Antibody Fv design against a Galerina marginata ricin B lectin domain-containing protein

The target was a ricin B lectin domain-containing protein from Galerina marginata: MSLAPGIYLIRNRKTGFYIVPNNKTSSGDLVTTIKIGDQVPKEAKLTVSVDRTGVYTIESDSNLSVADSGKTDKNGKRYLEWQEGDYQWSIKAASTGLWNIKLVNDPKFAADNFTIGRNVILVENGDASETRWEFVSSG

The starting Fv, with VH and VL each numbered sequentially, was: VH: DVQLQESGPSLVKPSQTLSLTCSVTGDSVSRISASWIRKFPGNRLEYMGYVNYLGDIFYNPSLKSRISITRDTSKNQYYLDLNSVTTEDTATYYCANGKLIYWGQGTLVTVSA VL: DIVLTQSPATLSVTPGNSVSLSCRASQSVGPMLHWYQQKSHESPRLLIKAATLLQSGIPSRFSGSGSGTDFTLSINSVETEDFGMYFCQQSYGEDTTFGGGTKLEIK

Backbone model:
Amino acid sequence: MSLAPGIYLIRNRKTGFYIVPNNKTSSGDLVTTIKIGDQVPKEAKLTVSVDRTGVYTIESDSNLSVADSGKTDKNGKRYLEWQEGDYQWSIKAASTGLWNIKLVNDPKFAADNFTIGRNVILVENGDASETRWEFVSSG
Amino acid sequence: DVQLQESGPSLVKPSQTLSLTCSVTGDSVSRISASWIRKFPGNRLEYMGYVNYLGDIFYNPSLKSRISITRDTSKNQYYLDLNSVTTEDTATYYCANGKLIYWGQGTLVTVSA
Amino acid sequence: DIVLTQSPATLSVTPGNSVSLSCRASQSVGPMLHWYQQKSHESPRLLIKAATLLQSGIPSRFSGSGSGTDFTLSINSVETEDFGMYFCQQSYGEDTTFGGGTKLEIK
Repeated sequence: MSLAPGIYLIRNRKTGFYIVPNNKTSSGDLVTTIKIGDQVPKEAKLTVSVDRTGVYTIESDSNLSVADSGKTDKNGKRYLEWQEGDYQWSIKAASTGLWNIKLVNDPKFAADNFTIGRNVILVENGDASETRWEFVSSG
Repeated sequence: DVQLQESGPSLVKPSQTLSLTCSVTGDSVSRISASWIRKFPGNRLEYMGYVNYLGDIFYNPSLKSRISITRDTSKNQYYLDLNSVTTEDTATYYCANGKLIYWGQGTLVTVSA
Repeated sequence: DIVLTQSPATLSVTPGNSVSLSCRASQSVGPMLHWYQQKSHESPRLLIKAATLLQSGIPSRFSGSGSGTDFTLSINSVETEDFGMYFCQQSYGEDTTFGGGTKLEIK
């Protein structure tokens, strides 16, 4: 089973929070999650694309990509940034309706950190519920 | 900001190989995908192929026997070779990123004896 | 191959009037249909991503609609700088393809 290209809301299984840039997000800003209320903000609609080799990108409406920052915070957590460019991911079904978002050539998985700051980090255990993401079709 | 610029000859003789270079600034070719597109007289666009950030390549099937797309990460460049050209290959050639958001300015290549 | 058919081939309009440009796909592309403008001697410029997403720096008089096989680019109150070529492009299939274009010209 493969994820079709399209426009999605991306929601974490553990937290129920969504990956959303805000209207001032610039290249280098942290990828974070937020709770969405009754109205879905325009910015929550992310474009998910896949190339012929099965490699995915996740982009904001301003064409910033979800990217591995290559950096760690003071707690040793490697985190994600919004960046220009075509950052690519392996997106694979983890269970029915739930997906992992993983580095293509490295066993590191995007996870909702659910600490203060709500940043998305990379972890090595893809079985945890915070590494499980729902892609809700939005367009 | 990502910028792309095409360079190469403006005139190529039939049966020769057309060779173009795409120079990238503002990001690394190891982090982006690049595409080649051409626009024929009469305003028809044709997608020629791409190379992704891992170096994997796709070619338009109509060109597959004649086309080669490569890159050099140390020079931050992509290359297009089109073999055995005819006058029907006369076009403006563009490089762009894989999402077709950032385009070079284009270079006109005329194939003529 | 997914074939994109644009119509009309040429559209003449007086500035201030509104127009709609059509793109029809030979099979469903979901929302993965993009619109470009190309003026003489310029590179294509992305106007609308994924059928409806207006790009930064593009005037709000441009809008897009549609999904699946039938797509429309609308320009409300055409301005003189809007004349030129308009192309649709799909990214759903394994092969990226472009429509044949619509020339928007002054009436």

However plausible they look, all structures and binding effects here were predicted, and none was measured.

Round 1 tried VH K99N in CDR-H3, where the lysine hydrogen-bonded to target T57 and lay against T57 and E59. The modelled interaction became much weaker, and the starting design remained the current lead. The variant could not be placed reliably on the target. A shorter, uncharged side chain probably served this acidic patch less well in an otherwise unchanged Fv.

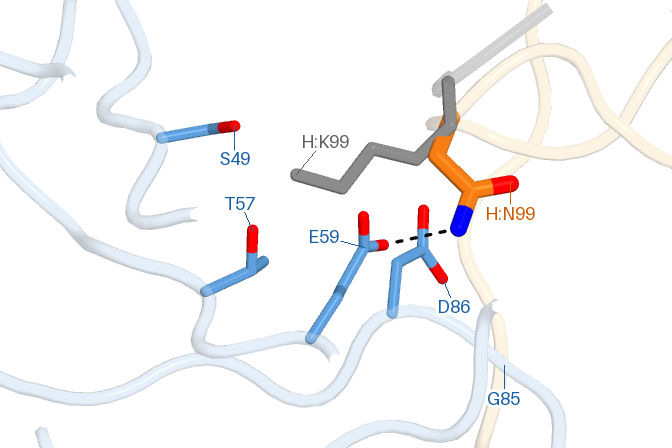
VH K99N near target T57, E59 and D86, with the old side chain gray, the new one orange and target residues blue. Only one of the repeated predictions is pictured each time, with dashes for its possible hydrogen bonds; only those that persist from model to model count as bonds in the text.

Round 2 combined VH I32T+G98Y+Y102W. In CDR-H1, I32 rested on target G85; in CDR-H3, the G98 backbone hydrogen-bonded to target D86, and Y102 grazed target E84. Predicted strength hardly changed, so the set was dropped. VH T32 only brushed target D86, VH Y98 lay against target D51, and VH W102 found no lasting partner. Elsewhere, VH L54 reached target V104 and VH K99 formed a salt bridge with target E59, while VL P31 left target G139. Gains and losses may have cancelled.

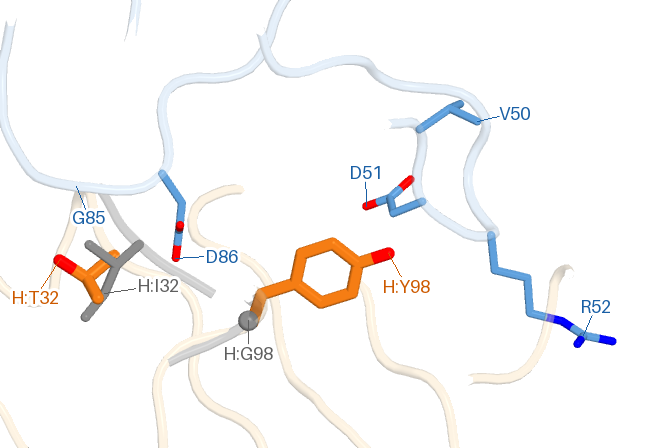
VH I32T+G98Y with target D51, R52, G85 and D86.

Round 3 made VH R31Y, replacing a CDR-H1 arginine that only skimmed target Q83, E84 and D86. This strengthened the modelled interaction and became the current lead. The tyrosine settled against target Q83 and Y87, and its backbone hydrogen-bonded to that of target D86. VH N97 also gained a hydrogen bond and close contact with target D86, and VH L54 met target V104. Despite the nearby acids, an aromatic ring seemed to fit better than a flexible positive side chain, perhaps by steadying the loop.

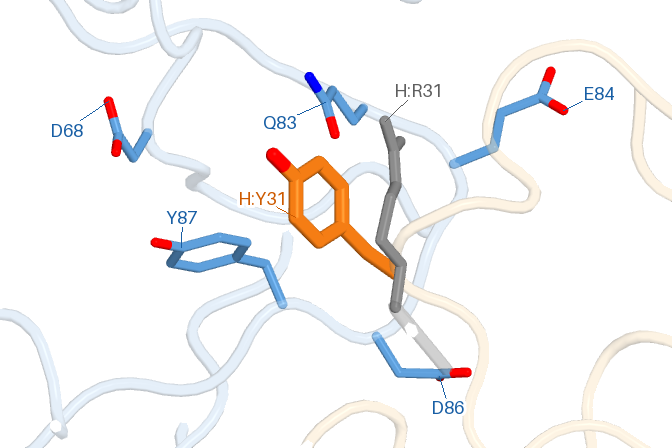
VH R31Y beside target Q83, E84, D86 and Y87.

Round 4 tested VH G98N, at a glycine that now touched target D86 only lightly. The modelled interaction held level, and glycine stayed. Asparagine made the same faint contact, so its amide apparently added nothing useful.

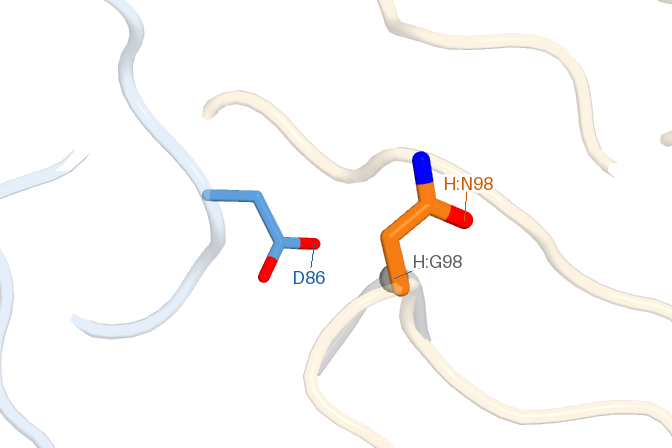
VH G98N and target D86.

In round 5, VH L54S replaced the CDR-H2 leucine that sat against target V104. Computed binding was about the same, and the current lead was kept. Serine just reached target Q88, while VH N52 lost a hydrogen bond to that residue. The leucine's hydrophobic contact therefore seemed to contribute little.

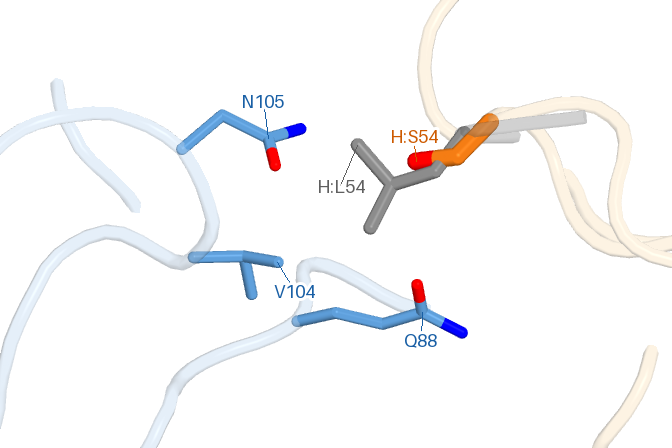
VH L54S with target Q88, V104 and N105.

Round 6 moved to CDR-L1 with VL M32Q. The methionine nestled against target P5, G6 and T47. The modelled interaction weakened sharply, and the substitution was discarded. No dependable bound arrangement emerged. Glutamine is similar to methionine in size, which suggested that the difficulty lay in burying a polar amide against the proline and its neighbours.

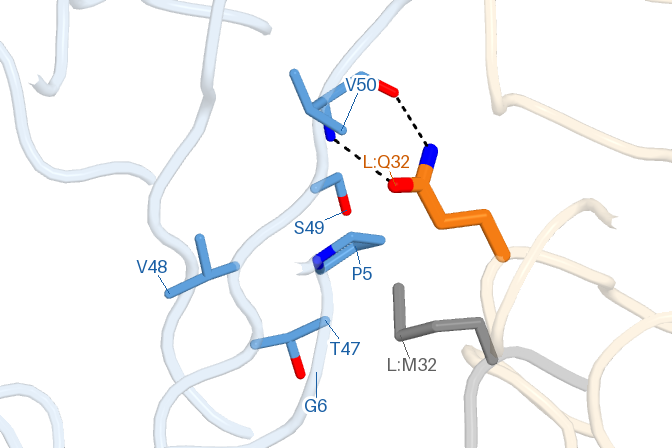
VL M32Q near target P5, G6 and T47.

Round 7 joined VH F58S with VL P31F+D95I. Target R52 had been contacted by the ring of VH F58 in CDR-H2 and salt-bridged by VL D95 in CDR-L3, while VL P31 in CDR-L1 covered target G6, I7 and G139. The result was a far weaker modelled interaction, and the current lead stood. VH S58 still touched target R52, but VL I95 had no stable contact and VL F31 kept only target G139. VH N97 also stopped packing against target D86. Losing the salt bridge or the proline's close fit could have been responsible, though the substitutions were not separated.

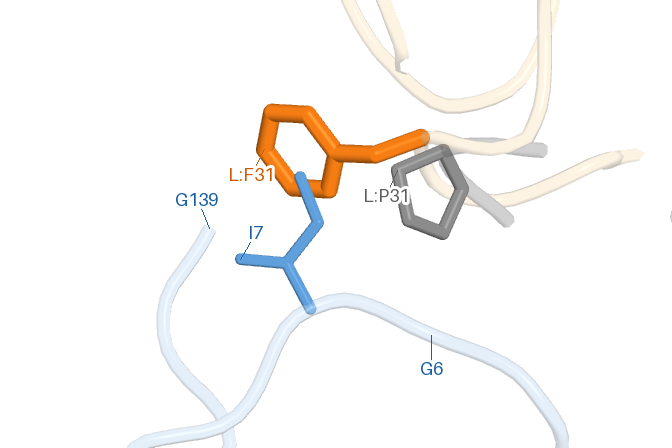
VL P31F with target G6, I7 and G139.

Round 8 paired VH Y53V+K99H with VL M32S. VH Y53, in CDR-H2, lay across target D86, Y87 and Q88 and hydrogen-bonded to the Q88 backbone. VH K99 leaned on target E59, and VL M32 on target P5, G6 and T47. Predicted binding grew much weaker, and nothing was carried forward. The variant's position was too uncertain to assign contacts. Each substitution shortened an interface side chain, so any or all might have contributed.

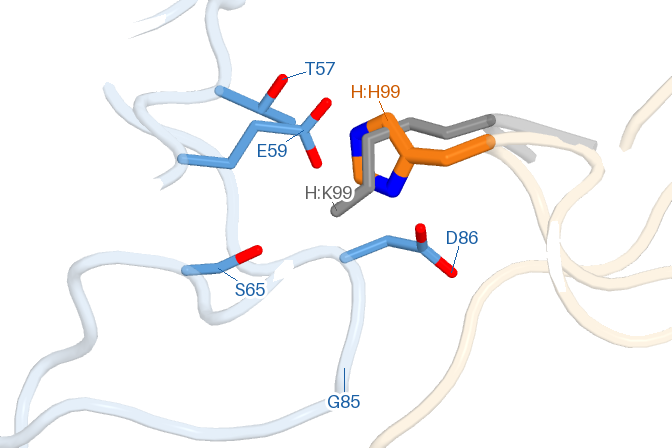
VH K99H overlaid on the earlier design's pose, with target T57, E59 and D86.

Round 9 tried VH K99R, again replacing the lysine that rested on target E59. The modelled interaction got stronger, making this the current lead. Arginine kept that contact, formed salt bridges with target E59 and D86, and hydrogen-bonded to the backbones of target N63, E84 and G85. Its own backbone bonded to target D86, although VH N52 lost contact with target Q88. The broad guanidinium group probably linked acids and backbone carbonyls that lysine's amine could not reach together.

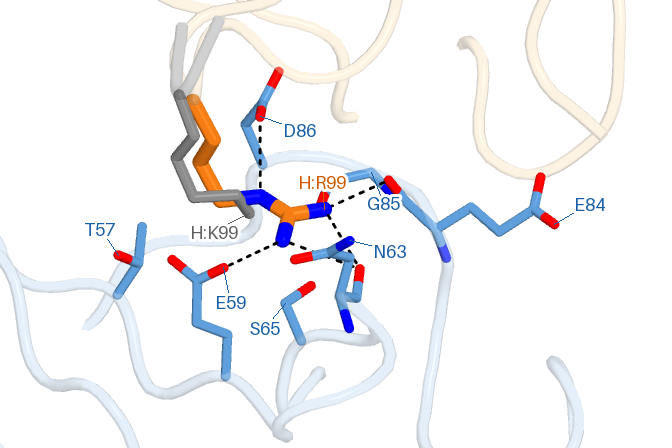
VH K99R among target E59, N63, E84, G85 and D86.

Round 10 made VH R99N, exchanging the arginine that bridged target E59 and D86 and bonded to the nearby backbone. A large drop in modelled strength followed, so arginine was retained. As in round 1, no trustworthy complex was predicted. With nothing else changed, asparagine apparently could not replace the lost reach and charge.

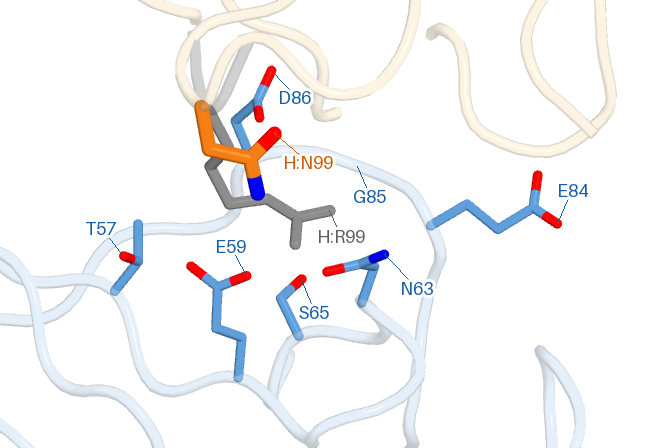
VH R99N overlaid on the earlier design's pose, with target E59, N63, E84, G85 and D86.

Round 11 tested VH Y50E in CDR-H2. The tyrosine pressed against target D51 and hydrogen-bonded both to it and to the backbone of target R52. The modelled interaction came out far weaker, and tyrosine stayed. The variant had no well-defined placement. Glutamate removed the ring and would have brought a negative charge beside target D51, a likely source of repulsion.

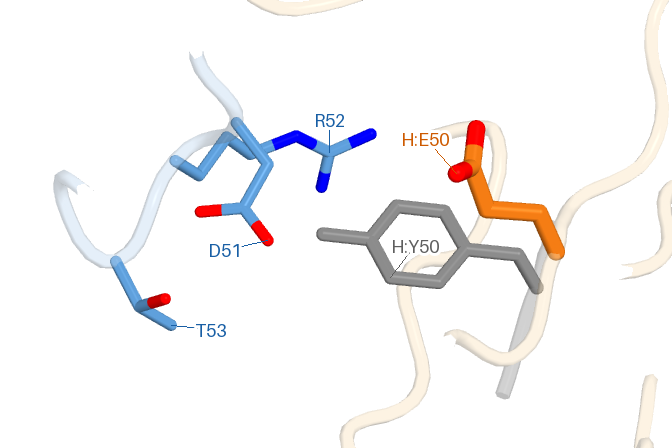
VH Y50E beside target D51, R52 and T53.

Round 12 combined VH S28G+D56G+I101L. In CDR-H1, S28 had glancing contacts with target S27, Q83, E84 and G85. D56 in CDR-H2 lay against target T53, and I101 in CDR-H3 against target N63. Together they gave a stronger modelled interaction and were adopted into the current lead. VH G28 and G56 merely brushed target G85 and T53, respectively, while VH L101 stayed on target N63. VH N52 gained a hydrogen bond to target T53, but backbone bonds from VH V2 to target E84 and from VH R99 to target D86 disappeared. These contacts did not clearly explain the gain, and no single substitution could be credited.

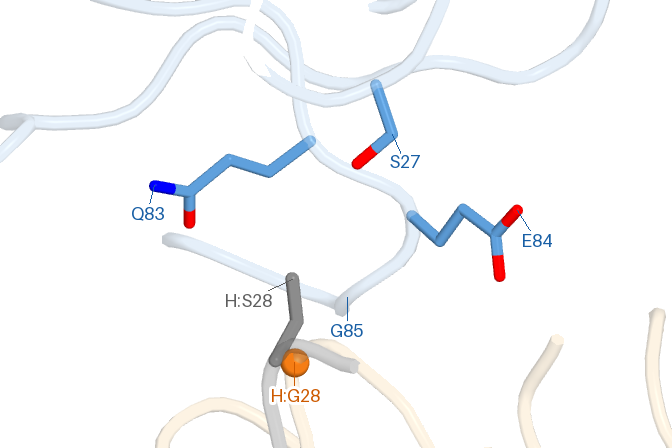
VH S28G with target S27, Q83, E84 and G85.

In round 13, VH F58Y added a hydroxyl to the ring lying against target R52. The modelled interaction was essentially unchanged, and phenylalanine was kept. Tyrosine made the same contact, with no evident role for its hydroxyl.

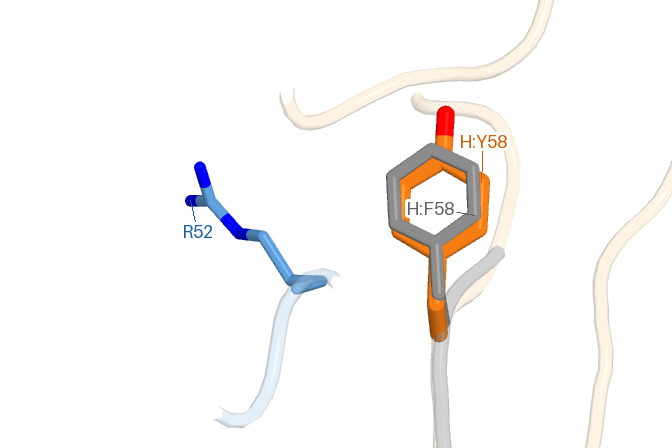
VH F58Y and target R52.

Round 14 joined VH S30R+R99N with VL E94I. VH S30 in CDR-H1 had no regular partner, VH R99 engaged target E59, D86 and the backbones of N63, E84 and G85, and VL E94 in CDR-L3 lay against target R52 in a salt bridge. Modelled strength stayed about the same, leaving the current lead in place. VH R30 made no lasting contact, VH N99 touched and hydrogen-bonded to target E59, and VL I94 stayed on target R52 without the charge pairing. Packing was lost between VL P31 and target G6, and between VL K49 and target E59. The contacts did not explain why asparagine was tolerated here. Both accompanying substitutions made the Fv more positive, which might have offset the lost arginine against this acidic surface.

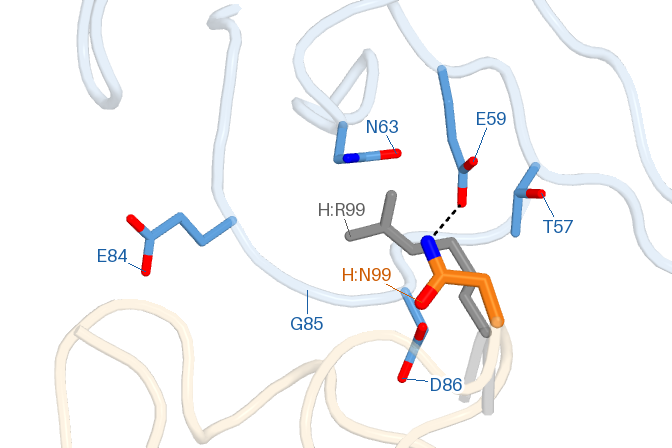
VH R99N near target E59, N63, E84, G85 and D86.

The best design was that of round 12, carrying VH S28G+R31Y+D56G+K99R+I101L and an unchanged VL, with a confidently modelled interface and a much stronger predicted interaction than the start: VH: DVQLQESGPSLVKPSQTLSLTCSVTGDGVSYISASWIRKFPGNRLEYMGYVNYLGGIFYNPSLKSRISITRDTSKNQYYLDLNSVTTEDTATYYCANGRLLYWGQGTLVTVSA VL: DIVLTQSPATLSVTPGNSVSLSCRASQSVGPMLHWYQQKSHESPRLLIKAATLLQSGIPSRFSGSGSGTDFTLSINSVETEDFGMYFCQQSYGEDTTFGGGTKLEIK

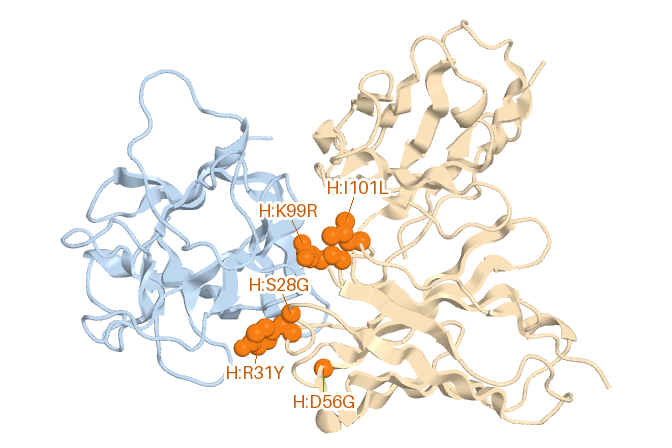
The final complex, with the target pale blue, the Fv pale orange and side chains that differ from the start as orange spheres.

Overall, the predictions favored arginine at VH 99, spanning target E59 and D86, and tyrosine at VH 31, beside target D86 and Y87. They also favored keeping tyrosine at VH 50 against target D51 and nonpolar methionine at VL 32 against target P5, G6 and T47. VH Y53, VL P31 and VL D95 looked worth preserving, and VH G28, G56 and L101 worth including, though all were judged only in combinations. VH 54, 58 and 98 accepted serine, tyrosine and asparagine, respectively, without predicted benefit. The changes to avoid were an acid at VH 50, a polar side chain at VL 32, and a short neutral residue at VH 99 without compensation elsewhere.